Scientist: This site mixes exposed hydrocarbon with polar side chains and backbone groups, across helices and loops. How does a nanobody cover the greasy parts without burying polar atoms unpaired?

Colleague: That is the problem posed by our target, an inhibitor I9 domain-containing protein from an unclassified Streptomyces, possibly just one domain of it. Every structure and outcome here is computed, not measured.

Scientist: The target sequence is: MIRYVGQSAGAAAAAPADWPTYLITVRRGLDPGTVARSYGITPVHVYRHALNGFAAPLSPEQVTALQETPLVESVEEDGAASGAGATA

The starting nanobody is: QVQLVESGGGSVQPGESLRLSCQASGRILGLLAMAWYRQAPGKQRELVARITAGGGTEYGDSAWGRFTISRDNTRNTVYLQMTSLNVEDTAVYYCNGEAFSERDLSKTVDYWGRGTQVTVSS

This is the structural model for those sequences.
Amino acid sequence: MIRYVGQSAGAAAAAPADWPTYLITVRRGLDPGTVARSYGITPVHVYRHALNGFAAPLSPEQVTALQETPLVESVEEDGAASGAGATA
Amino acid sequence: QVQLVESGGGSVQPGESLRLSCQASGRILGLLAMAWYRQAPGKQRELVARITAGGGTEYGDSAWGRFTISRDNTRNTVYLQMTSLNVEDTAVYYCNGEAFSERDLSKTVDYWGRGTQVTVSS
Repeated sequence: MIRYVGQSAGAAAAAPADWPTYLITVRRGLDPGTVARSYGITPVHVYRHALNGFAAPLSPEQVTALQETPLVESVEEDGAASGAGATA
Repeated sequence: QVQLVESGGGSVQPGESLRLSCQASGRILGLLAMAWYRQAPGKQRELVARITAGGGTEYGDSAWGRFTISRDNTRNTVYLQMTSLNVEDTAVYYCNGEAFSERDLSKTVDYWGRGTQVTVSS
């Protein structure tokens, strides 16, 4: 994460282990791994067929950024479904 | 395809500031990363600053602490705020953008602007 305004001003950002896991649906046709890497995200799962996207723990700032790009169709906080049945 | 147009260059005196802008237009599937590079006469082109789609930033050694990159996703625009300019900052500044290729969506391509001249002299 190193943002130019990150934690230097005393704002607290949760460590990646404390961040909720989100399910990101990437626009059809785009490679979801490339999208994740371009956002500095290391996904825990990547889905490439009926679901085109990835799952990753995300900060609030990352969630906002993904919600603002046309590359992403949806951002959903993943509850008990994280890690279930995903392609390797 | 995508066009990148830089603006904001010009001539200034040492110690002054400039703000460069680069606006992307055309068939944009969304920019993955945007960056500023520069090339001074007789030198290799070098990274000044890069901002990822998620807002993470990276600065080249010559820019660190003096320049700030930012982007406005609603306008598809990237900015470079340059402060405390000195004569060694004289160069052509190029905007770079990475996007998915419309020809093959599994691949990315880099787009480059034509550059904007920044001249710092007394």

Numbering is sequential along each chain, not by an antibody scheme. How do they meet?

Colleague: In the binder's CDR1, Leu29 touches target Arg27, and Leu32 touches target Ser38. In CDR2, Ala53 hydrogen-bonds to the backbone of that serine and leans on target Tyr39. CDR3 contributes Phe100 and Leu105. Edits always name binder residues, and each candidate is compared with the reference, the best design so far.

Scientist: Take Gly30→Val. The glycine only grazes target Leu71.

Colleague: Predicted affinity is higher, so this becomes the reference. Valine rests against target Pro70 and Leu71, the pose shifts, and binder Thr52 settles against target Ser38. The added hydrocarbon probably covers a nonpolar patch that glycine leaves open.

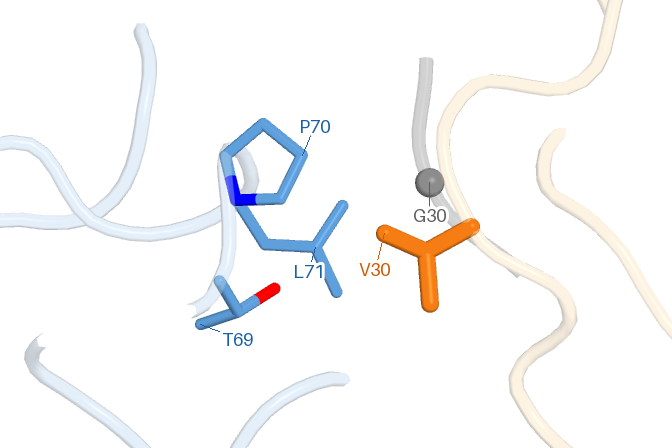
Gly30→Val beside target Thr69, Pro70 and Leu71, with old side chains gray, new ones orange and target residues blue. These views use one predicted model apiece and draw its polar contacts as dashes; the discussion ignores those that don't recur across predictions.

Scientist: What about Leu32→Tyr + Phe100→Arg? The leucine contacts target Ser38, and the phenylalanine lies against target Leu30, Thr34, Val35 and Leu71.

Colleague: The calculation strongly disfavors it and finds no reliable pose. Arginine would put a charge on a largely nonpolar surface, though the bulkier tyrosine could also contribute.

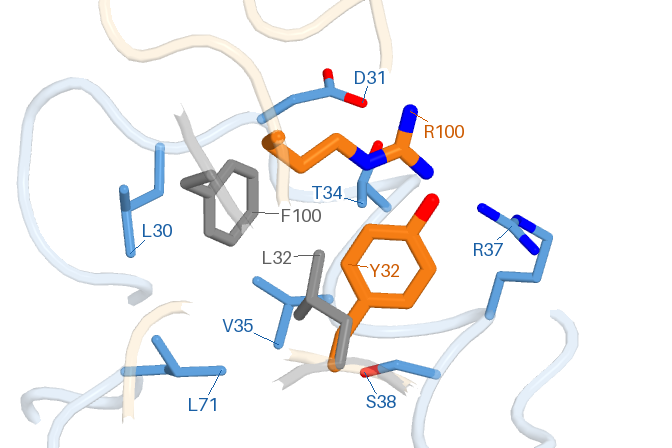
Leu32→Tyr + Phe100→Arg overlaid on the reference pose, near target Leu30, Thr34, Val35, Ser38 and Leu71.

Scientist: And Val30→Gln + Gly54→Asp? Valine covers target Pro70 and Leu71, while the glycine shares a backbone hydrogen bond with target Ser38.

Colleague: It is a far poorer predicted binder. Glutamine hydrogen-bonds to target Tyr39 and Thr69, and aspartate touches Tyr39, but position 54 loses its backbone bond and binder Thr52 lets go of target Ser38. The new polar contacts apparently cannot repay those losses.

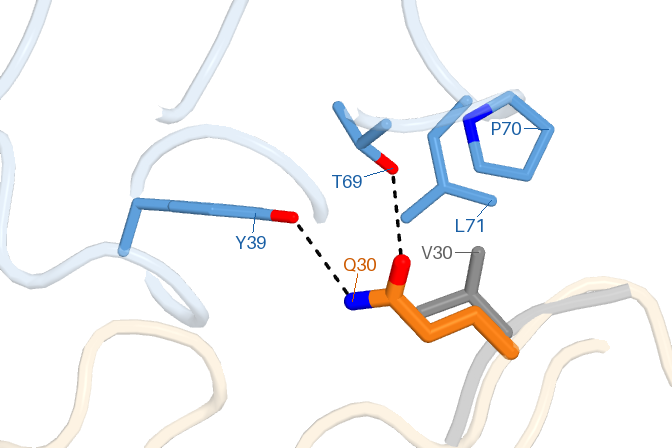
Val30→Gln with target Tyr39, Thr69, Pro70 and Leu71.

Scientist: Consider Val30→Tyr + Tyr59→Val. Val30 has the same partners, and Tyr59 has no steady one.

Colleague: That ranks worse. The new tyrosine reaches target Arg27, Leu30 and Leu71 but leaves Pro70, and Val59 brushes target Arg3. Binder Gly54 loses its bond to target Ser38. Perhaps the large ring displaces CDR2, but either edit could be responsible.

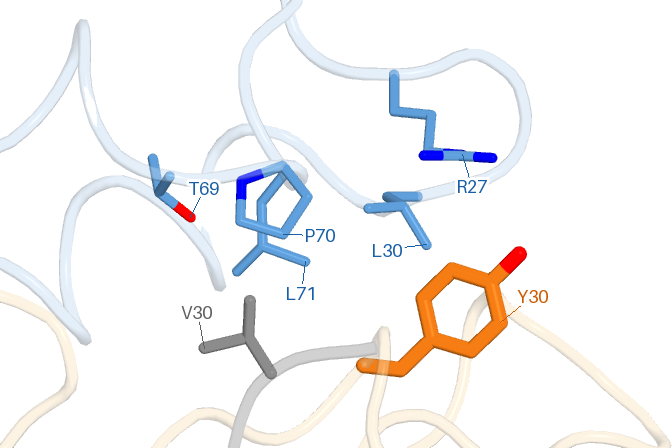
Val30→Tyr among target Arg27, Leu30, Pro70 and Leu71.

Scientist: How about Phe100→Leu + Ser106→Phe? Phe100 sits on its nonpolar patch, and the serine skims target Gly29 and Asp31.

Colleague: Predicted affinity is much lower, with no trustworthy pose. Leucine may cover too little of the patch, or the ring at 106 may crowd the target's loop.

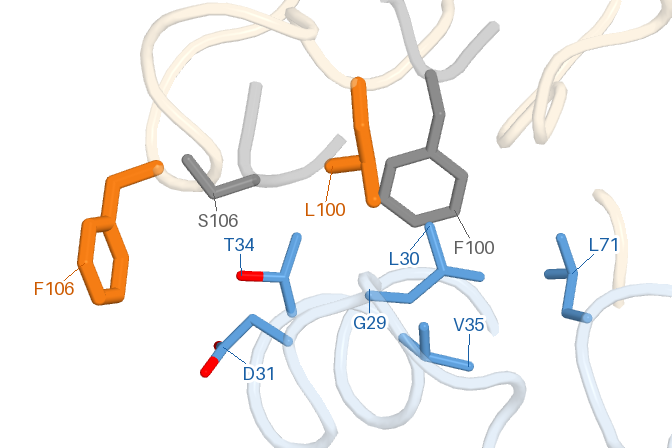
Phe100→Leu + Ser106→Phe near target Gly29, Leu30, Asp31, Thr34, Val35 and Leu71.

Scientist: What does Gly56→Ala do? This CDR2 glycine makes no lasting target contact.

Colleague: It is predicted to diminish binding. Alanine just reaches target Tyr4, and the pose moves. Glycine allows backbone angles that alanine resists, so the loop's shape may be the issue.

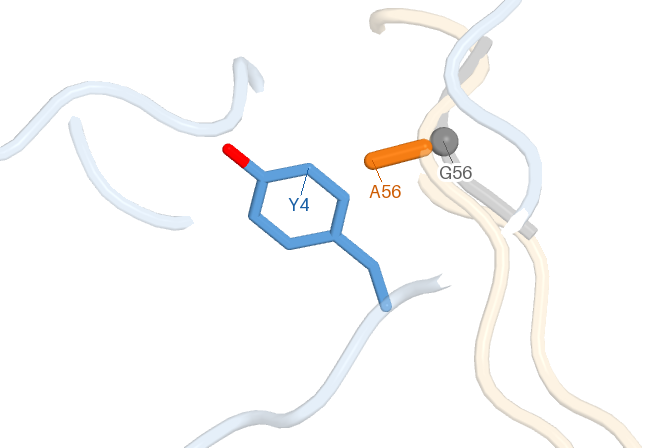
Gly56→Ala near target Tyr4.

Scientist: And Phe100→Ile alone, replacing the ring against target Leu30, Thr34, Val35 and Leu71?

Colleague: It ranks far worse, and the complex cannot be placed with confidence. This isolates position 100. Isoleucine is hydrophobic too, so the patch seems to need the ring's size and flat shape.

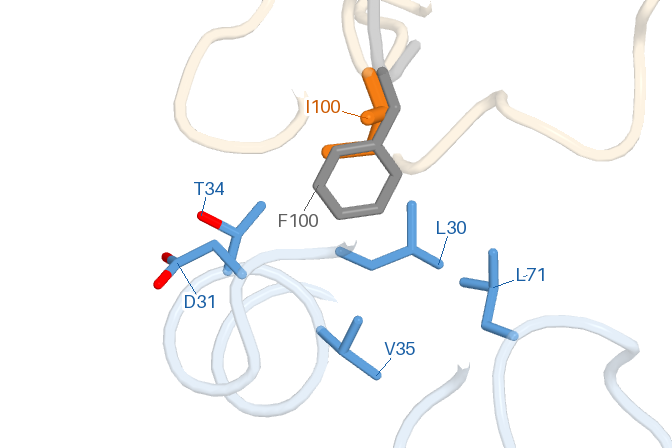
Phe100→Ile overlaid on the reference pose, beside target Leu30, Thr34, Val35 and Leu71.

Scientist: Take Tyr59→Arg, where the tyrosine has no regular target partner.

Colleague: The calculation disfavors it. Arginine finds no partner either, but the pose shifts, and binder Thr52 loses its hydrogen bond and packing with target Ser38. The effect looks indirect, perhaps through support for CDR2.

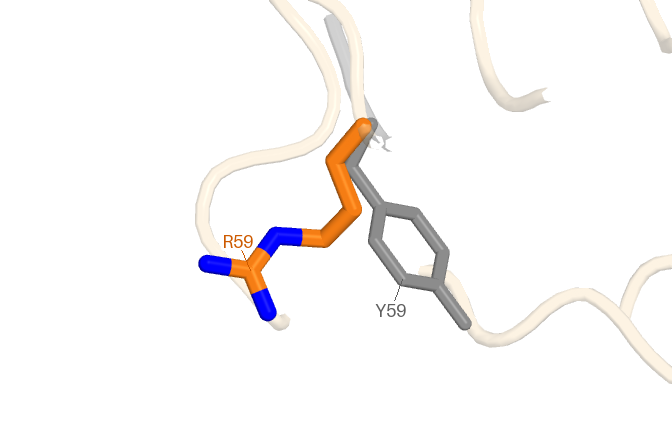
Tyr59→Arg, with the old binder overlaid on the new pose and no target residue close enough to draw.

Scientist: And Leu32→Val + Tyr59→Arg? Of the old residues, only leucine contacts the target, at Ser38.

Colleague: This is a poorer predicted binder than the reference. Valine keeps that contact, and arginine has none. Since Tyr59→Arg is disfavored alone, we learn little about the valine.

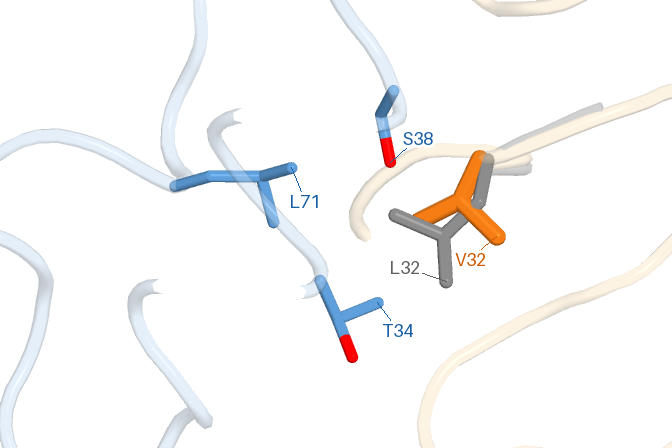
Leu32→Val near target Thr34, Ser38 and Leu71.

Scientist: What about Thr52→Ser? Threonine nestles against target Ser38 and hydrogen-bonds to its backbone.

Colleague: Predicted affinity is lower. Serine retains a hydroxyl, yet loses the bond and hardly meets target Ser38. Threonine's methyl probably both adds packing and holds the hydroxyl in position.

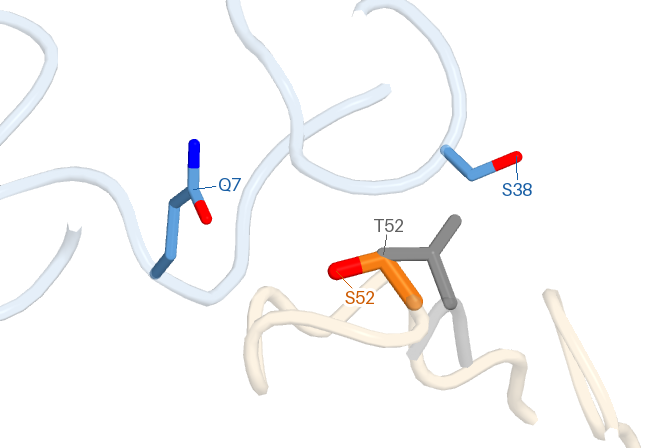
Thr52→Ser with target Gln7 and Ser38.

Scientist: Consider Leu32→Met + Arg50→Phe. Leucine touches target Ser38, and arginine has no steady target contact.

Colleague: It is predicted to diminish binding sharply, and no dependable pose emerges. Flexible methionine might fit less well, or phenylalanine might disturb the base of CDR2. The contacts cannot tell us.

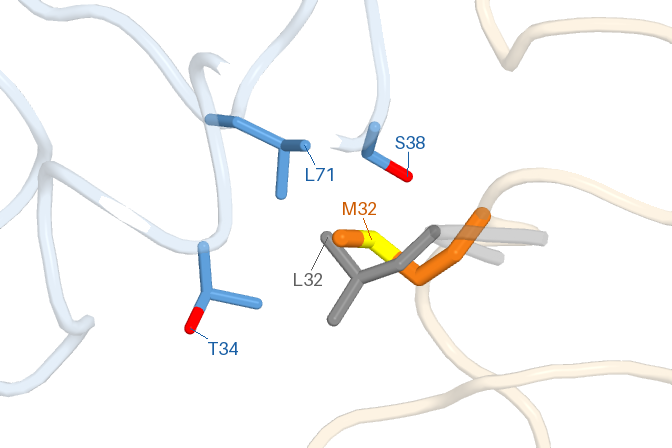
Leu32→Met near target Thr34, Ser38 and Leu71.

Scientist: And Arg103→Asp, reversing a CDR3 charge that has no consistent target partner?

Colleague: It ranks about the same, so the reference stays. Aspartate also makes no steady contact. A salt bridge from binder Glu98 to target Arg37 disappears, suggesting that it contributes little.

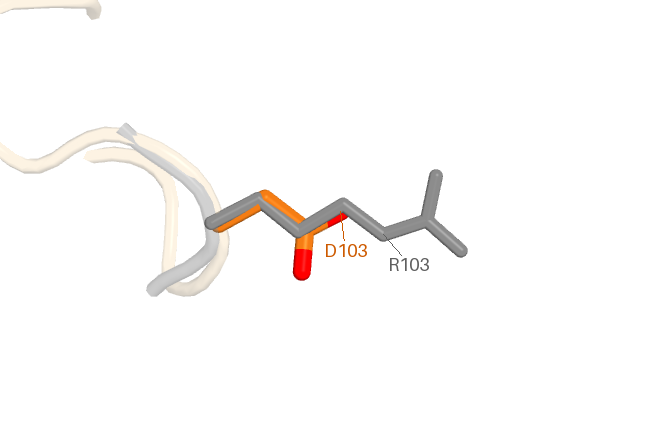
Arg103→Asp, with no target residue close enough to draw.

Scientist: How about Ser101→Asp + Leu105→Gly? Serine has no stable target contact, while leucine leans on target Gly29 and Leu30.

Colleague: The calculation favors it, and both edits join Val30 in the reference. Gly105 forms backbone hydrogen bonds with target Gly29 and Asp31. Asp101 has no steady partner, and the bridge from binder Glu98 is lost. Removing leucine plausibly lets the backbones approach, though neither edit is tested alone.

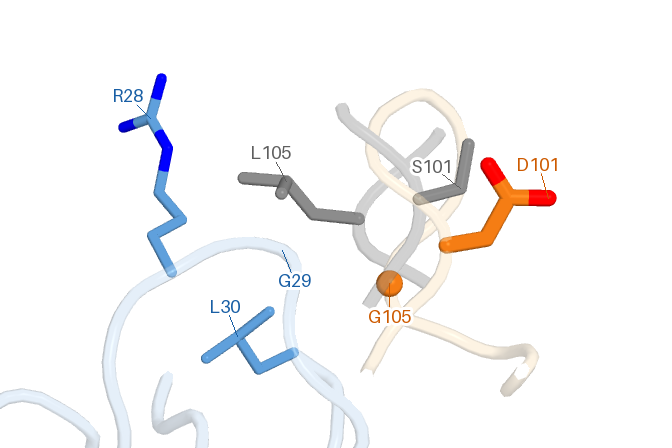
Ser101→Asp + Leu105→Gly, with target Arg28, Gly29 and Leu30.

Scientist: Take Gly54→Ile + Gly105→Tyr. The first glycine bonds to the backbone of target Ser38, the second to those of target Gly29 and Asp31.

Colleague: It ranks far worse, without a credible pose. Both edits add bulk where the chains meet closely, so either could obstruct backbone pairing.

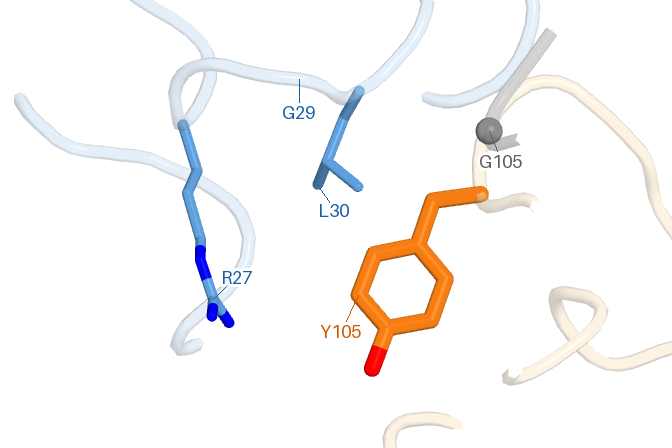
Gly105→Tyr near target Arg27, Gly29 and Leu30.

Scientist: What about Val30→Leu + Leu31→Phe? Valine touches target Pro70 and Leu71, and Leu31 has no lasting target contact.

Colleague: This is a better predicted binder and becomes the reference. Binder Leu30 rests on target Pro70, while Phe31 has no steady partner. Binder Leu29 gains a hydrogen bond from its backbone to target Thr69, and binder Leu32 reaches target Thr34. The pair may seat CDR1 more snugly, but we cannot divide the credit.

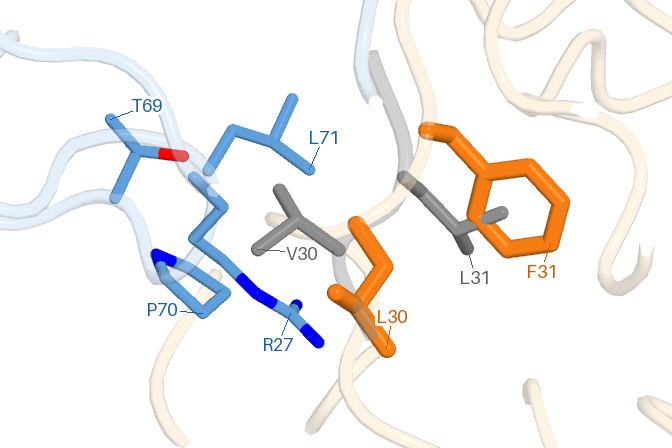
Val30→Leu + Leu31→Phe near target Arg27, Thr69, Pro70 and Leu71.

Scientist: And Leu29→Ser + Gly105→Arg? Besides that bond, leucine contacts target Pro70. Glycine now pairs with the backbone of target Asp31.

Colleague: Predicted affinity is far lower. Serine keeps the bond to target Thr69 but loses Pro70. Arginine touches target Gly29 and Leu30 and bonds to the backbone of target Arg28, but gives up Asp31 and approaches the positive target Arg27. Binder Phe100 also loses contact with Asp31. Lost packing, lost backbone pairing and repulsion could all contribute.

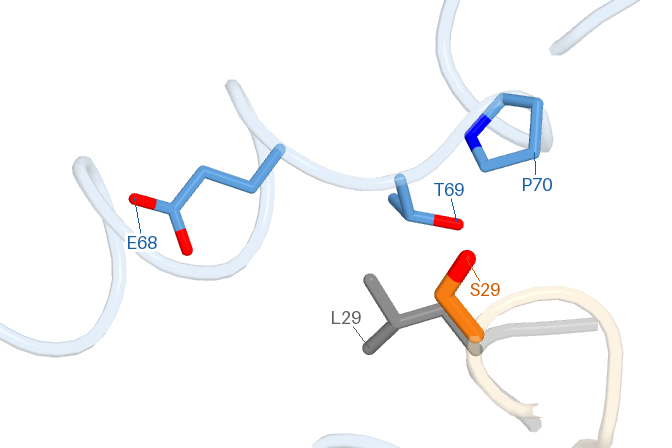
Leu29→Ser beside target Glu68, Thr69 and Pro70.

Scientist: Consider Leu32→Met + Phe100→Ile. Leucine spans target Thr34 and Ser38, and the ring contacts target Leu30, Asp31, Thr34, Val35 and Leu71.

Colleague: The calculation strongly disfavors it, leaving the pose unresolved. Phe100→Ile has a similar effect alone, so losing the ring may be explanation enough.

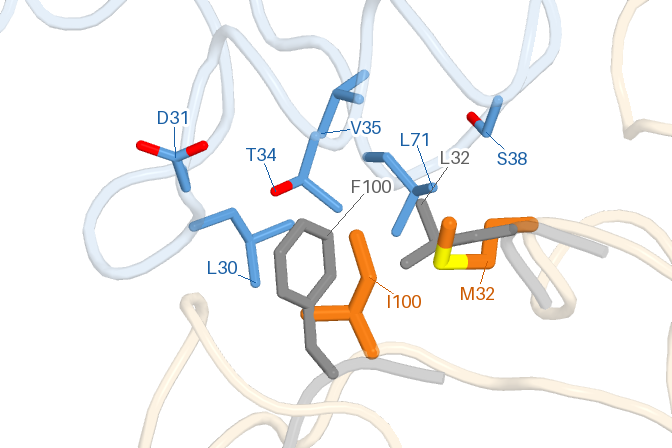
Leu32→Met + Phe100→Ile near target Leu30, Thr34, Val35, Ser38 and Leu71.

Scientist: How about Arg27→Ile + Gly54→Arg? Binder Arg27 lies against target Pro70, and glycine bonds to the backbone of target Ser38.

Colleague: It is a much poorer predicted binder, with no convincing pose. Every replacement of Gly54 so far accompanies a large predicted loss, suggesting little room there, although each comes with another edit.

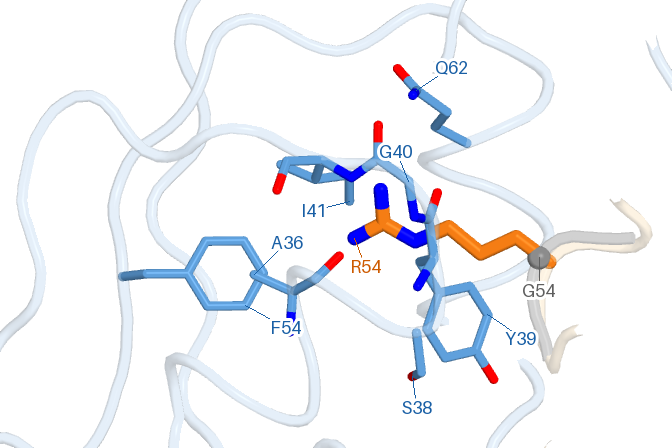
Gly54→Arg overlaid on the reference pose, near target Ser38, Tyr39, Gly40 and Ile41.

Scientist: And Arg27→Met + Thr57→Ile? Arginine has that Pro70 contact, and threonine grazes target Val5.

Colleague: Predicted affinity is essentially unchanged, so the reference stays. Methionine has no steady partner, and isoleucine brushes target Arg3 and Tyr4. As the pose shifts, binder Leu29 and Leu30 gain contact with target Leu71, but the former loses its bond to target Thr69 and the latter leaves target Pro70. Gains and losses seem to cancel.

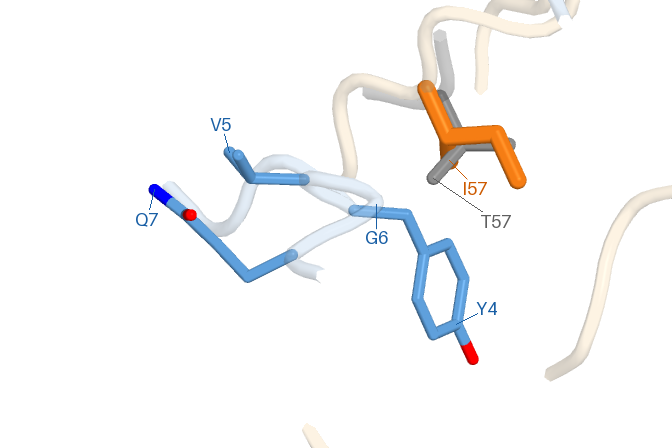
Thr57→Ile near target Tyr4, Val5, Gly6 and Gln7.

Scientist: Which design comes out best overall?

Colleague: The one carrying Gly30→Leu + Leu31→Phe + Ser101→Asp + Leu105→Gly. It ranks far better than the start, with a confidently predicted interface.

Its sequence is: QVQLVESGGGSVQPGESLRLSCQASGRILLFLAMAWYRQAPGKQRELVARITAGGGTEYGDSAWGRFTISRDNTRNTVYLQMTSLNVEDTAVYYCNGEAFDERDGSKTVDYWGRGTQVTVSS

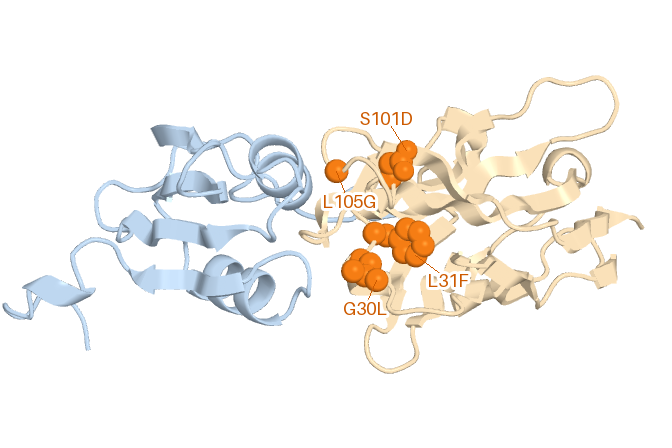
The final complex, with the target pale blue, the binder pale orange and side chains that differ from the start as orange spheres.

Scientist: So what does this target want from a binder?

Colleague: The predictions favor phenylalanine at binder position 100, covering target Leu30, Thr34, Val35 and Leu71. In CDR1, they favor medium aliphatic side chains: leucines at 29 and 30 against target Pro70, and at 32 against target Thr34 and Ser38. Binder Arg27 looks more negotiable.

They also favor close backbone pairing. Binder Thr52, Ala53 and Gly54 hold the backbone of target Ser38, while binder Gly105 pairs with target Asp31. The calculation disfavors removing the ring at 100, trimming Thr52, or altering Gly56 or Tyr59 despite their lack of steady contacts. On the weaker evidence of paired edits, it also argues against polar side chains at 29 and 30, and bulk or charge at 54 and 105.